Substitutions in an antibody Fv against a thioredoxin-like fold protein

The target was a thioredoxin-like fold domain-containing protein from Deferribacterales: MVHIEVFYNGNVDRETPDIVENIKYKFGKNVNVKLYDTNETAIPEKYGIINPPVVVIDGKKVIKLSGKDSLEEIVTKAIF

The starting Fv (chains numbered sequentially, with H: for heavy, L: for light and no prefix for the target) was: VH: EVQLVQSGAEVKKPGESLKISCKGSGYTLIGHLIGWVRQMPGKGLEWMGIILPAIDETRYSPSFQGQVTISADKSITTAYLQWSSLKASDTAMYYCARESYNEDDEYELLWGQGTLVTVSS VL: DIVMTQTPLSSPVTLGQPASISCRSSQSLLKYKDTHYLSWLQQRPGQPPRLLIYEATNRSSGVPDRFSGSGAGTDFTLKISRVEAEDVGVYYCMQNLKTPYTFGGGTKVEIK

Backbone model:
Amino acid sequence: MVHIEVFYNGNVDRETPDIVENIKYKFGKNVNVKLYDTNETAIPEKYGIINPPVVVIDGKKVIKLSGKDSLEEIVTKAIF
Amino acid sequence: EVQLVQSGAEVKKPGESLKISCKGSGYTLIGHLIGWVRQMPGKGLEWMGIILPAIDETRYSPSFQGQVTISADKSITTAYLQWSSLKASDTAMYYCARESYNEDDEYELLWGQGTLVTVSS
Amino acid sequence: DIVMTQTPLSSPVTLGQPASISCRSSQSLLKYKDTHYLSWLQQRPGQPPRLLIYEATNRSSGVPDRFSGSGAGTDFTLKISRVEAEDVGVYYCMQNLKTPYTFGGGTKVEIK
Repeated sequence: MVHIEVFYNGNVDRETPDIVENIKYKFGKNVNVKLYDTNETAIPEKYGIINPPVVVIDGKKVIKLSGKDSLEEIVTKAIF
Repeated sequence: EVQLVQSGAEVKKPGESLKISCKGSGYTLIGHLIGWVRQMPGKGLEWMGIILPAIDETRYSPSFQGQVTISADKSITTAYLQWSSLKASDTAMYYCARESYNEDDEYELLWGQGTLVTVSS
Repeated sequence: DIVMTQTPLSSPVTLGQPASISCRSSQSLLKYKDTHYLSWLQQRPGQPPRLLIYEATNRSSGVPDRFSGSGAGTDFTLKISRVEAEDVGVYYCMQNLKTPYTFGGGTKVEIK
């Protein structure tokens, strides 16, 4: 199981929640995804200073999300 | 009850093609990883490759890359292992396995009953 | 690829006595928190493999508590506290940390 935290700015980003739901559907229980709105939950300082949207893989690898296909590619690489 | 049901035993000649199947009983394969494992007579287990049917992504062990094709049908109910040209050295038991996590995040690895493939002149 | 080295190759055991099987990986299998991506499988004669232990220490559903897994990093152990006749077969360790998944060479447990 791959553990993923996704941080997004809920004030301006209306796409990331839908992208996460599609990931949950496609990957099922092979991925555990937690979605955080940065207006309610700050990105932990240990992940560095980075603008949302951001994905963190297994609490360690921090990746800036860019484009719609980037999360699926990131999750695919992490599973395999 | 969830089961993986594989196609029946095959007796083939070298050079023939073959496609064997692994079907999920009572559910689709969406959201699950399906692997294929070879066991040569009297030998251990060898991981051949794995597919995530929902996104049609496959990974092969190096020894099997280019030797077989792993696929799934568009309804995501059945996974396949396929040879374009069988060799006598392909004689083995072939298992499919489903990797998943249950509702309590507990790991599961379910195995099909196996498909015996015999390739002889 | 992650190489899995399993010892012994054969473990003849008196009925009711313990058995211990070792598995060593060429890389750490630790991934998330304290979770190690190491499984133990049992293959009884003429049967498909069956999951016994997942994530190094957790028994799969329906597995008797005489089976226990331990270890961390690169060194793992499967123990059978009291071997029964139904425990005869070949035991494999497997890593599912990264593709390609790899198996240990197997350990044959038999009653002497």

All structures and effects on binding were computed rather than measured, with each verdict resting on how a predicted interface scored.

The first mutant combined H:I55V with H:D105E and scored above the starting design. In CDR-H2, isoleucine had rested against K26, F27 and T76, whereas the shorter valine lay against F27 and E72. In CDR-H3, glutamate kept the contact with M1 but traded the aspartate's salt bridge to K29 for a hydrogen bond to N32, plausibly through its longer reach. Either substitution could have supplied the gain, and this mutant became the template.

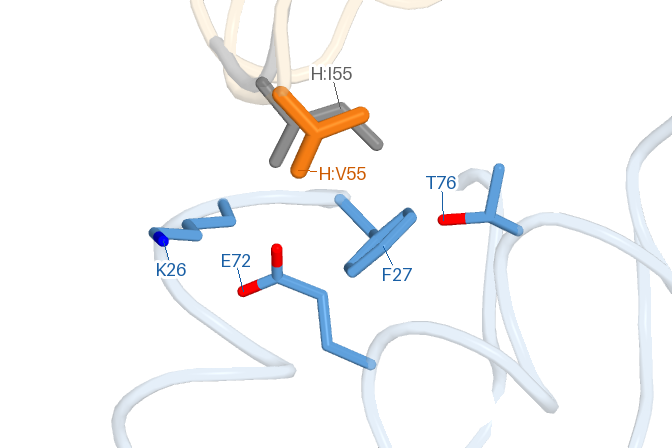
H:I55V is shown with the old side chain in gray, the new one in orange and target residues K26, F27, E72 and T76 in blue. These views use one predicted model apiece and draw its polar contacts as dashes; the text goes by what most predictions agree on, which may be fewer bonds.

H:A54R with L:K31R was predicted to impair binding severely. H:R54 kept the alanine's contact with K26 and hydrogen-bonded to Y25, while H:I30 lost its hold on Y25. L:R31 retained the lysine's hydrogen bond to the A78 backbone and added a salt bridge to D58. These mostly richer contacts did not explain the drop, and the template stayed as it was.

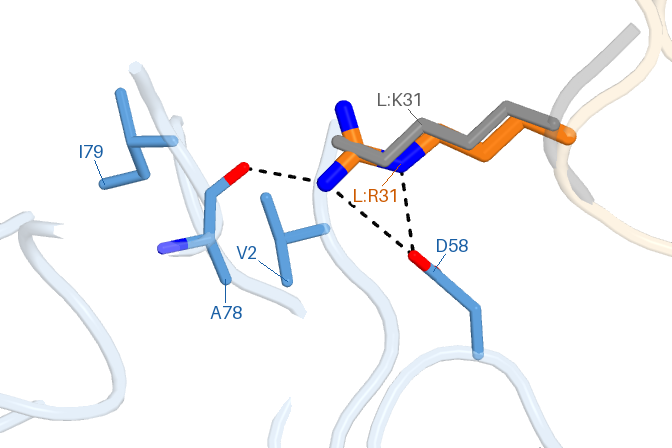
L:K31R is shown beside target residues V2, D58, A78 and I79.

For H:A54G with H:V55I, the predicted effect was neutral. Glycine, lacking the alanine's methyl group, only grazed K26, while the restored isoleucine added K26 and T76 to the valine's contacts. H:I30 also met K26, and H:L33 lost I79. Gains and losses may have cancelled, or both positions may tolerate small changes in size. Neither substitution was kept.

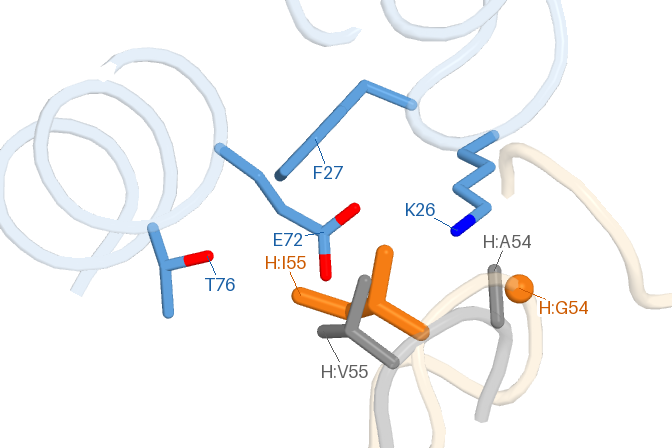
H:V55I and H:A54G appear with target residues K26, F27, E72 and T76.

The mutant carrying H:H32Y and L:K98Q was predicted to improve binding. Both positions were peripheral before and after, with the CDR-H1 residue just brushing N30 and the CDR-L3 residue just brushing F80. Elsewhere, H:L52 gained contact with I79 and H:I30 left Y25. A better seating of the leucine on nonpolar surface was one possible, indirect explanation. Both substitutions entered the template.

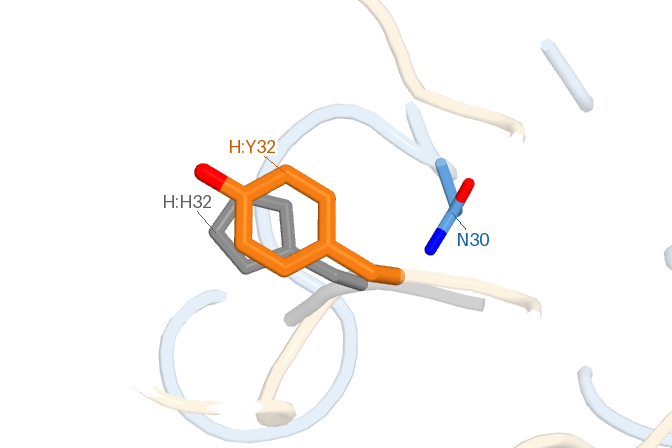
H:H32Y is drawn next to target residue N30.

H:L33F together with H:I50V scored below this template. Phenylalanine kept the leucine's contacts with I79 and F80 and extended to N30, and valine met F80 as isoleucine had. CDR-H1 gained contacts with Y25 and the K26 backbone, but H:L52 lost I79. The cluster around the target's C-terminus may therefore depend on shape as well as hydrophobicity. The pair was dropped.

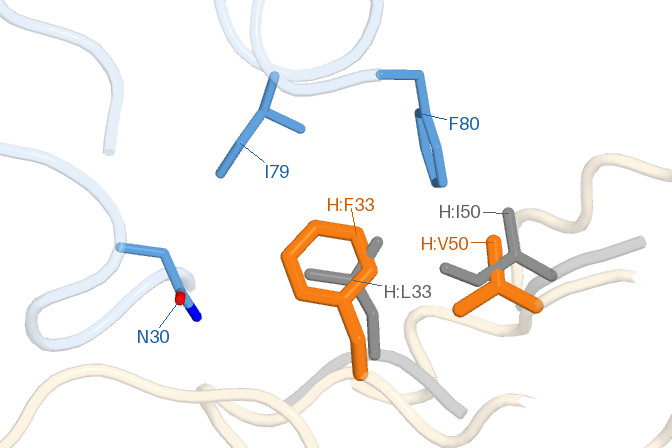
H:L33F and H:I50V are shown with target residues N30, I79 and F80.

The predicted effect of L:K31N, L:Q98S and L:T99I was negative. In the template, L:K31 formed a salt bridge with D58, which the shorter, neutral asparagine hardly reached. Serine lost the glutamine's faint contact with F80, and isoleucine stayed against F80 without the threonine's hydrogen bonds to its backbone. The heavy chain's contacts also shifted, with gains at Y25 and K26 but with H:L33 losing F80 and H:L52 losing I79. The missing polar anchors were a likely cost, and none of the substitutions was retained.

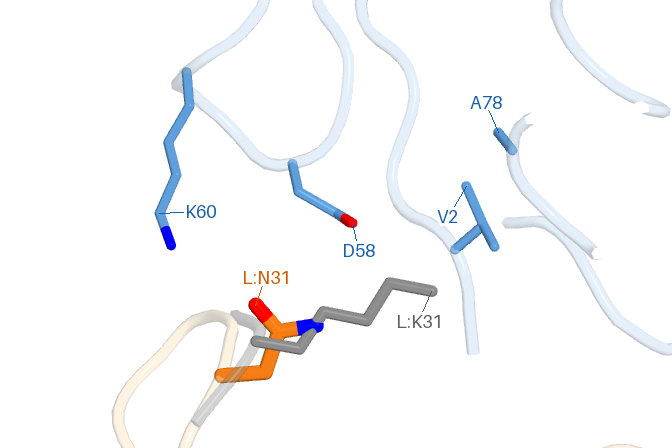
L:K31N appears among target residues V2, D58, K60 and A78.

A mutant with H:G31A, H:Y101T and L:Y32F scored far below the template and was set aside. H:A31 preserved the backbone hydrogen bond to N30, and L:F32 preserved the ring's contacts with H3 and D58 of the target. The visible change was in CDR-H3, where threonine still touched M1 but lost the tyrosine's hydrogen bond to the M1 backbone and its contact with K29. That made H:Y101T the leading suspect, although it was not tested alone.

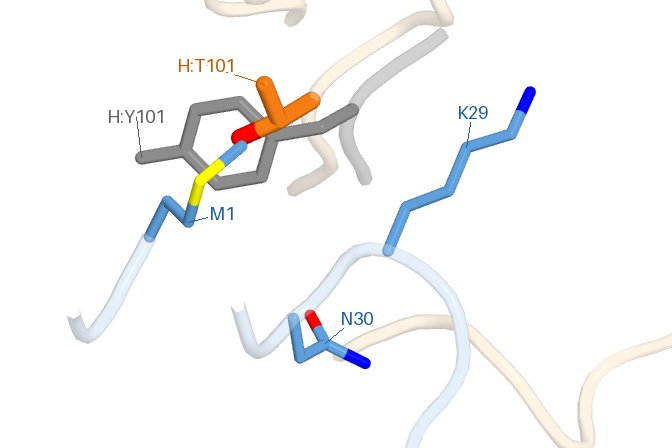
H:Y101T is shown with target residues M1, K29 and N30.

H:T28S with H:N102D scored about level with the template. Neither threonine nor serine at the CDR-H1 position engaged the target consistently, and aspartate, like asparagine, only skirted K29. The new negative charge formed no salt bridge with that lysine, consistent with the neutral result. The template was unchanged.

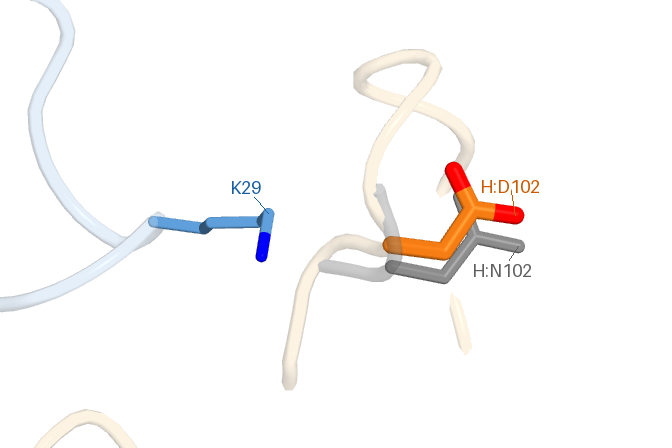
H:N102D is drawn beside target residue K29.

Pairing H:G31A with H:L52D had a strongly negative predicted effect. The mutant could not be placed reliably on the target, so its contacts were unknown. In the template, the H:G31 backbone hydrogen-bonded to N30, and H:L52 nestled among F27, I79 and F80. Burying a carboxylate among those nonpolar side chains would probably be costly, though a contribution from the alanine could not be excluded. Both were discarded.

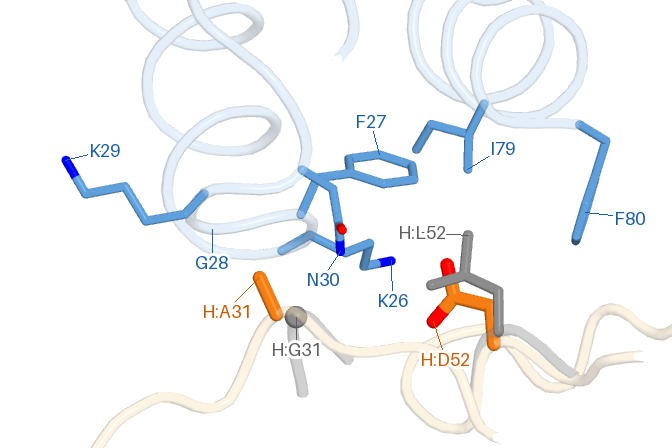
H:G31A and H:L52D are laid onto the template's pose, with target residues including F27, N30, I79 and F80.

H:L33A and H:E105K were together predicted to impair binding greatly, and were not kept. No trustworthy arrangement of the complex emerged. H:L33 had covered I79 and F80, while H:E105 had touched M1 and hydrogen-bonded to N32. Alanine would remove much of that hydrophobic cover, and lysine would reverse the charge near the target's N-terminus, so either could have been responsible.

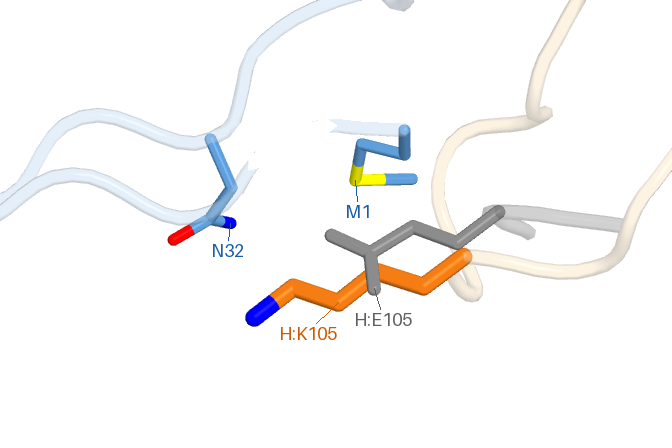
H:E105K is shown with target residues M1 and N32.

The combination of H:I50P, H:L52W and L:Y37R scored far below the template, and its position on the target was uncertain. H:I50 had contacted F80, H:L52 had contacted F27, I79 and F80, and L:Y37 had hydrogen-bonded to the M1 backbone. Proline may have distorted the start of CDR-H2, tryptophan may have crowded the hydrophobic cluster, and arginine may have brought unfavorable charge near M1. The template stood.

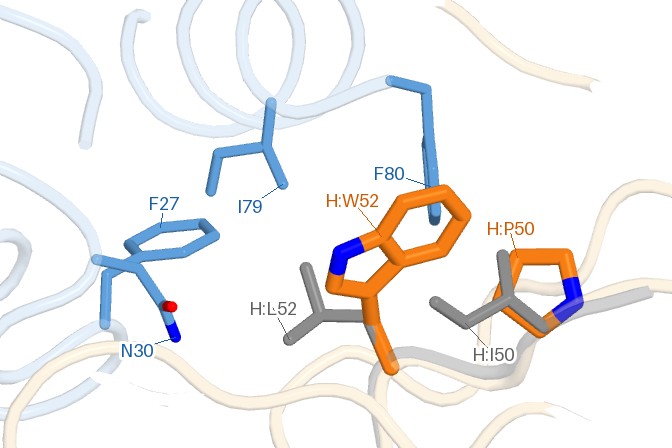
H:L52W and H:I50P are overlaid on the template's pose, with target residues F27, N30, I79 and F80.

For H:I30T, H:N102D and L:Y37A, the predicted effect was positive. Threonine settled against K26, where isoleucine had only grazed Y25 and K26, and H:D102 remained at the fringe of K29. Alanine gave up the tyrosine's hydrogen bond to M1, and the bond from H:G31 to N30 also disappeared, so neither seemed essential. Because H:N102D had been part of a neutral mutant, the other substitutions were likelier sources of the gain, but the contacts did not settle this. All three joined the template.

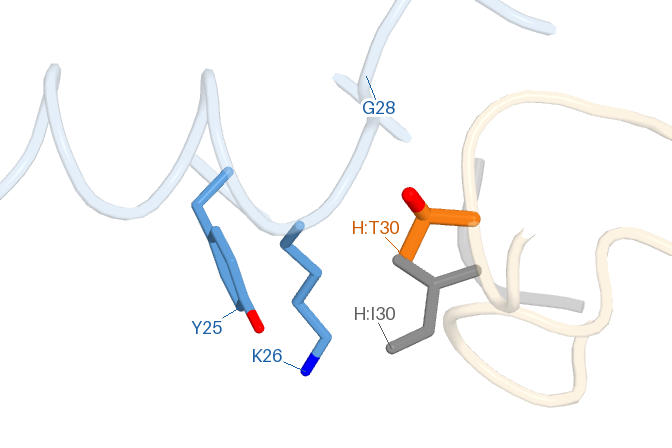
H:I30T appears with target residues Y25, K26 and G28.

H:Y32R with H:E57I was predicted to impair binding sharply, and left no dependable model of the complex. H:Y32 had made only glancing contact with N30, whereas H:E57 had lain along T76 and F80. A branched isoleucine may fit that spot less well than a flexible glutamate, or arginine may have disturbed CDR-H1. Neither was carried forward.

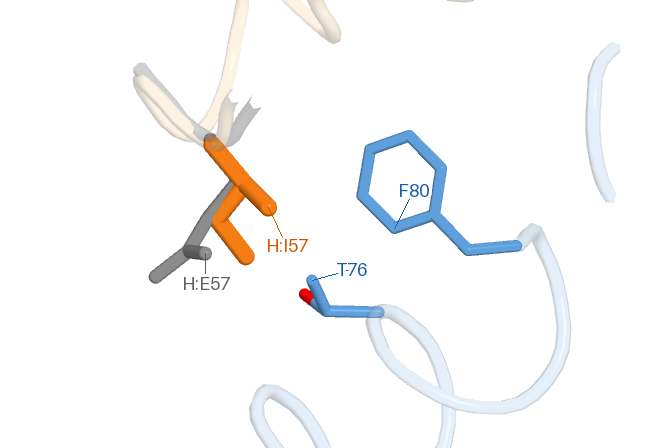
H:E57I is laid onto the template's pose beside target residues T76 and F80.

The mutant bearing H:Y32F, H:E99R and L:Y32F scored below the template and was dropped. Each phenylalanine behaved like the tyrosine it replaced, with H:F32 skimming N30 and L:F32 resting on the target's H3 and D58. H:R99 just reached I79, where glutamate had made no lasting contact. H:G31 regained its hydrogen bond to N30, but H:E105 lost its own to N32. The charge reversal may have unsettled CDR-H3, although the missing hydroxyl groups could also have mattered.

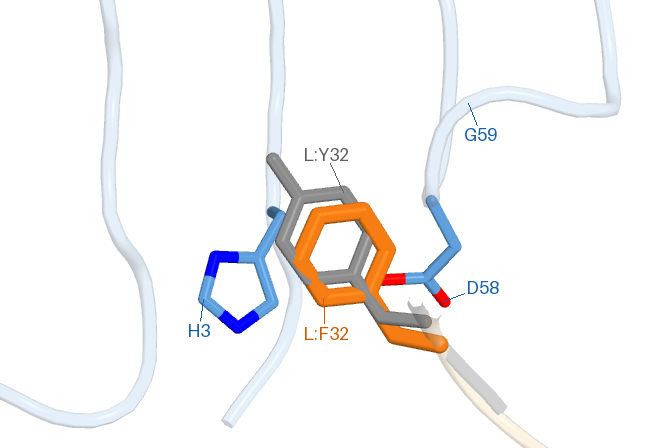
L:Y32F is shown with target residues H3, D58 and G59.

H:Y32F with H:I50E had a strongly negative predicted effect, and the mutant's binding geometry could not be established. H:Y32 had been marginal to N30, while H:I50 had sat directly against F80. Placing a charge beside that aromatic ring was the more plausible cause, though the two substitutions were not separated. The template was retained.

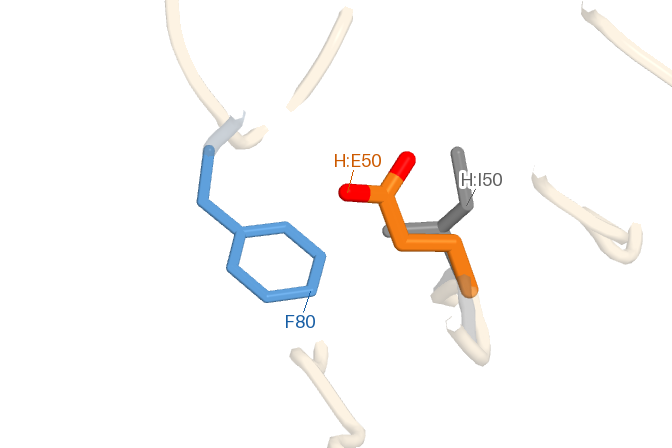
H:I50E is overlaid on the template's pose next to target residue F80.

The best design carried H:I30T, H:H32Y, H:I55V, H:N102D, H:D105E, L:Y37A and L:K98Q. It scored far above the starting Fv, and its interface was predicted with confidence.

Its sequence was: VH: EVQLVQSGAEVKKPGESLKISCKGSGYTLTGYLIGWVRQMPGKGLEWMGIILPAVDETRYSPSFQGQVTISADKSITTAYLQWSSLKASDTAMYYCARESYDEDEEYELLWGQGTLVTVSS VL: DIVMTQTPLSSPVTLGQPASISCRSSQSLLKYKDTHALSWLQQRPGQPPRLLIYEATNRSSGVPDRFSGSGAGTDFTLKISRVEAEDVGVYYCMQNLQTPYTFGGGTKVEIK

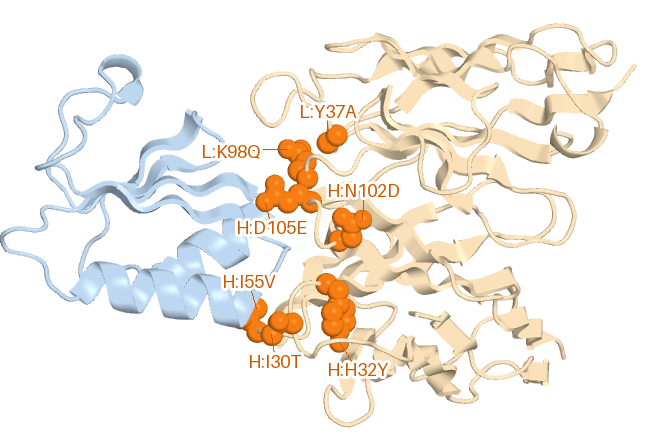
The final complex is shown with the target in pale blue, the binder in pale orange and the side chains that differ from the start as orange spheres.

Overall, the predictions favored a binder that covered the target's F27, I79 and F80 with medium-sized aliphatic side chains. H:L33, H:I50 and H:L52 formed this core, with H:E57 and H:R59 flanking F80. Beside it, the compact H:T30 and H:V55 met the helix at K26, although isoleucine at H:55 was tolerated alongside glycine at H:54.

Around the core, the favored residues offered reach and specific polar contacts. H:Y101 hydrogen-bonded to the M1 backbone, H:E105 to N32 and L:T99 to the F80 backbone, while L:K31 paired its positive charge with D58 and L:Y32 laid its ring against the target's H3 and D58. The tyrosine at L:37 was dispensable.

The predictions argued against putting charge or proline into the hydrophobic core, resizing its side chains, shortening H:Y101 or L:K31, placing isoleucine at H:57 or L:99, and reversing the acidic residues of CDR-H3. Every mutant that introduced an arginine scored below its template, even when it gained contacts. Since all substitutions were made in groups, these cautions remained inferences, but together they favored keeping the nonpolar fit around F80 and its neighboring polar anchors while varying the rim.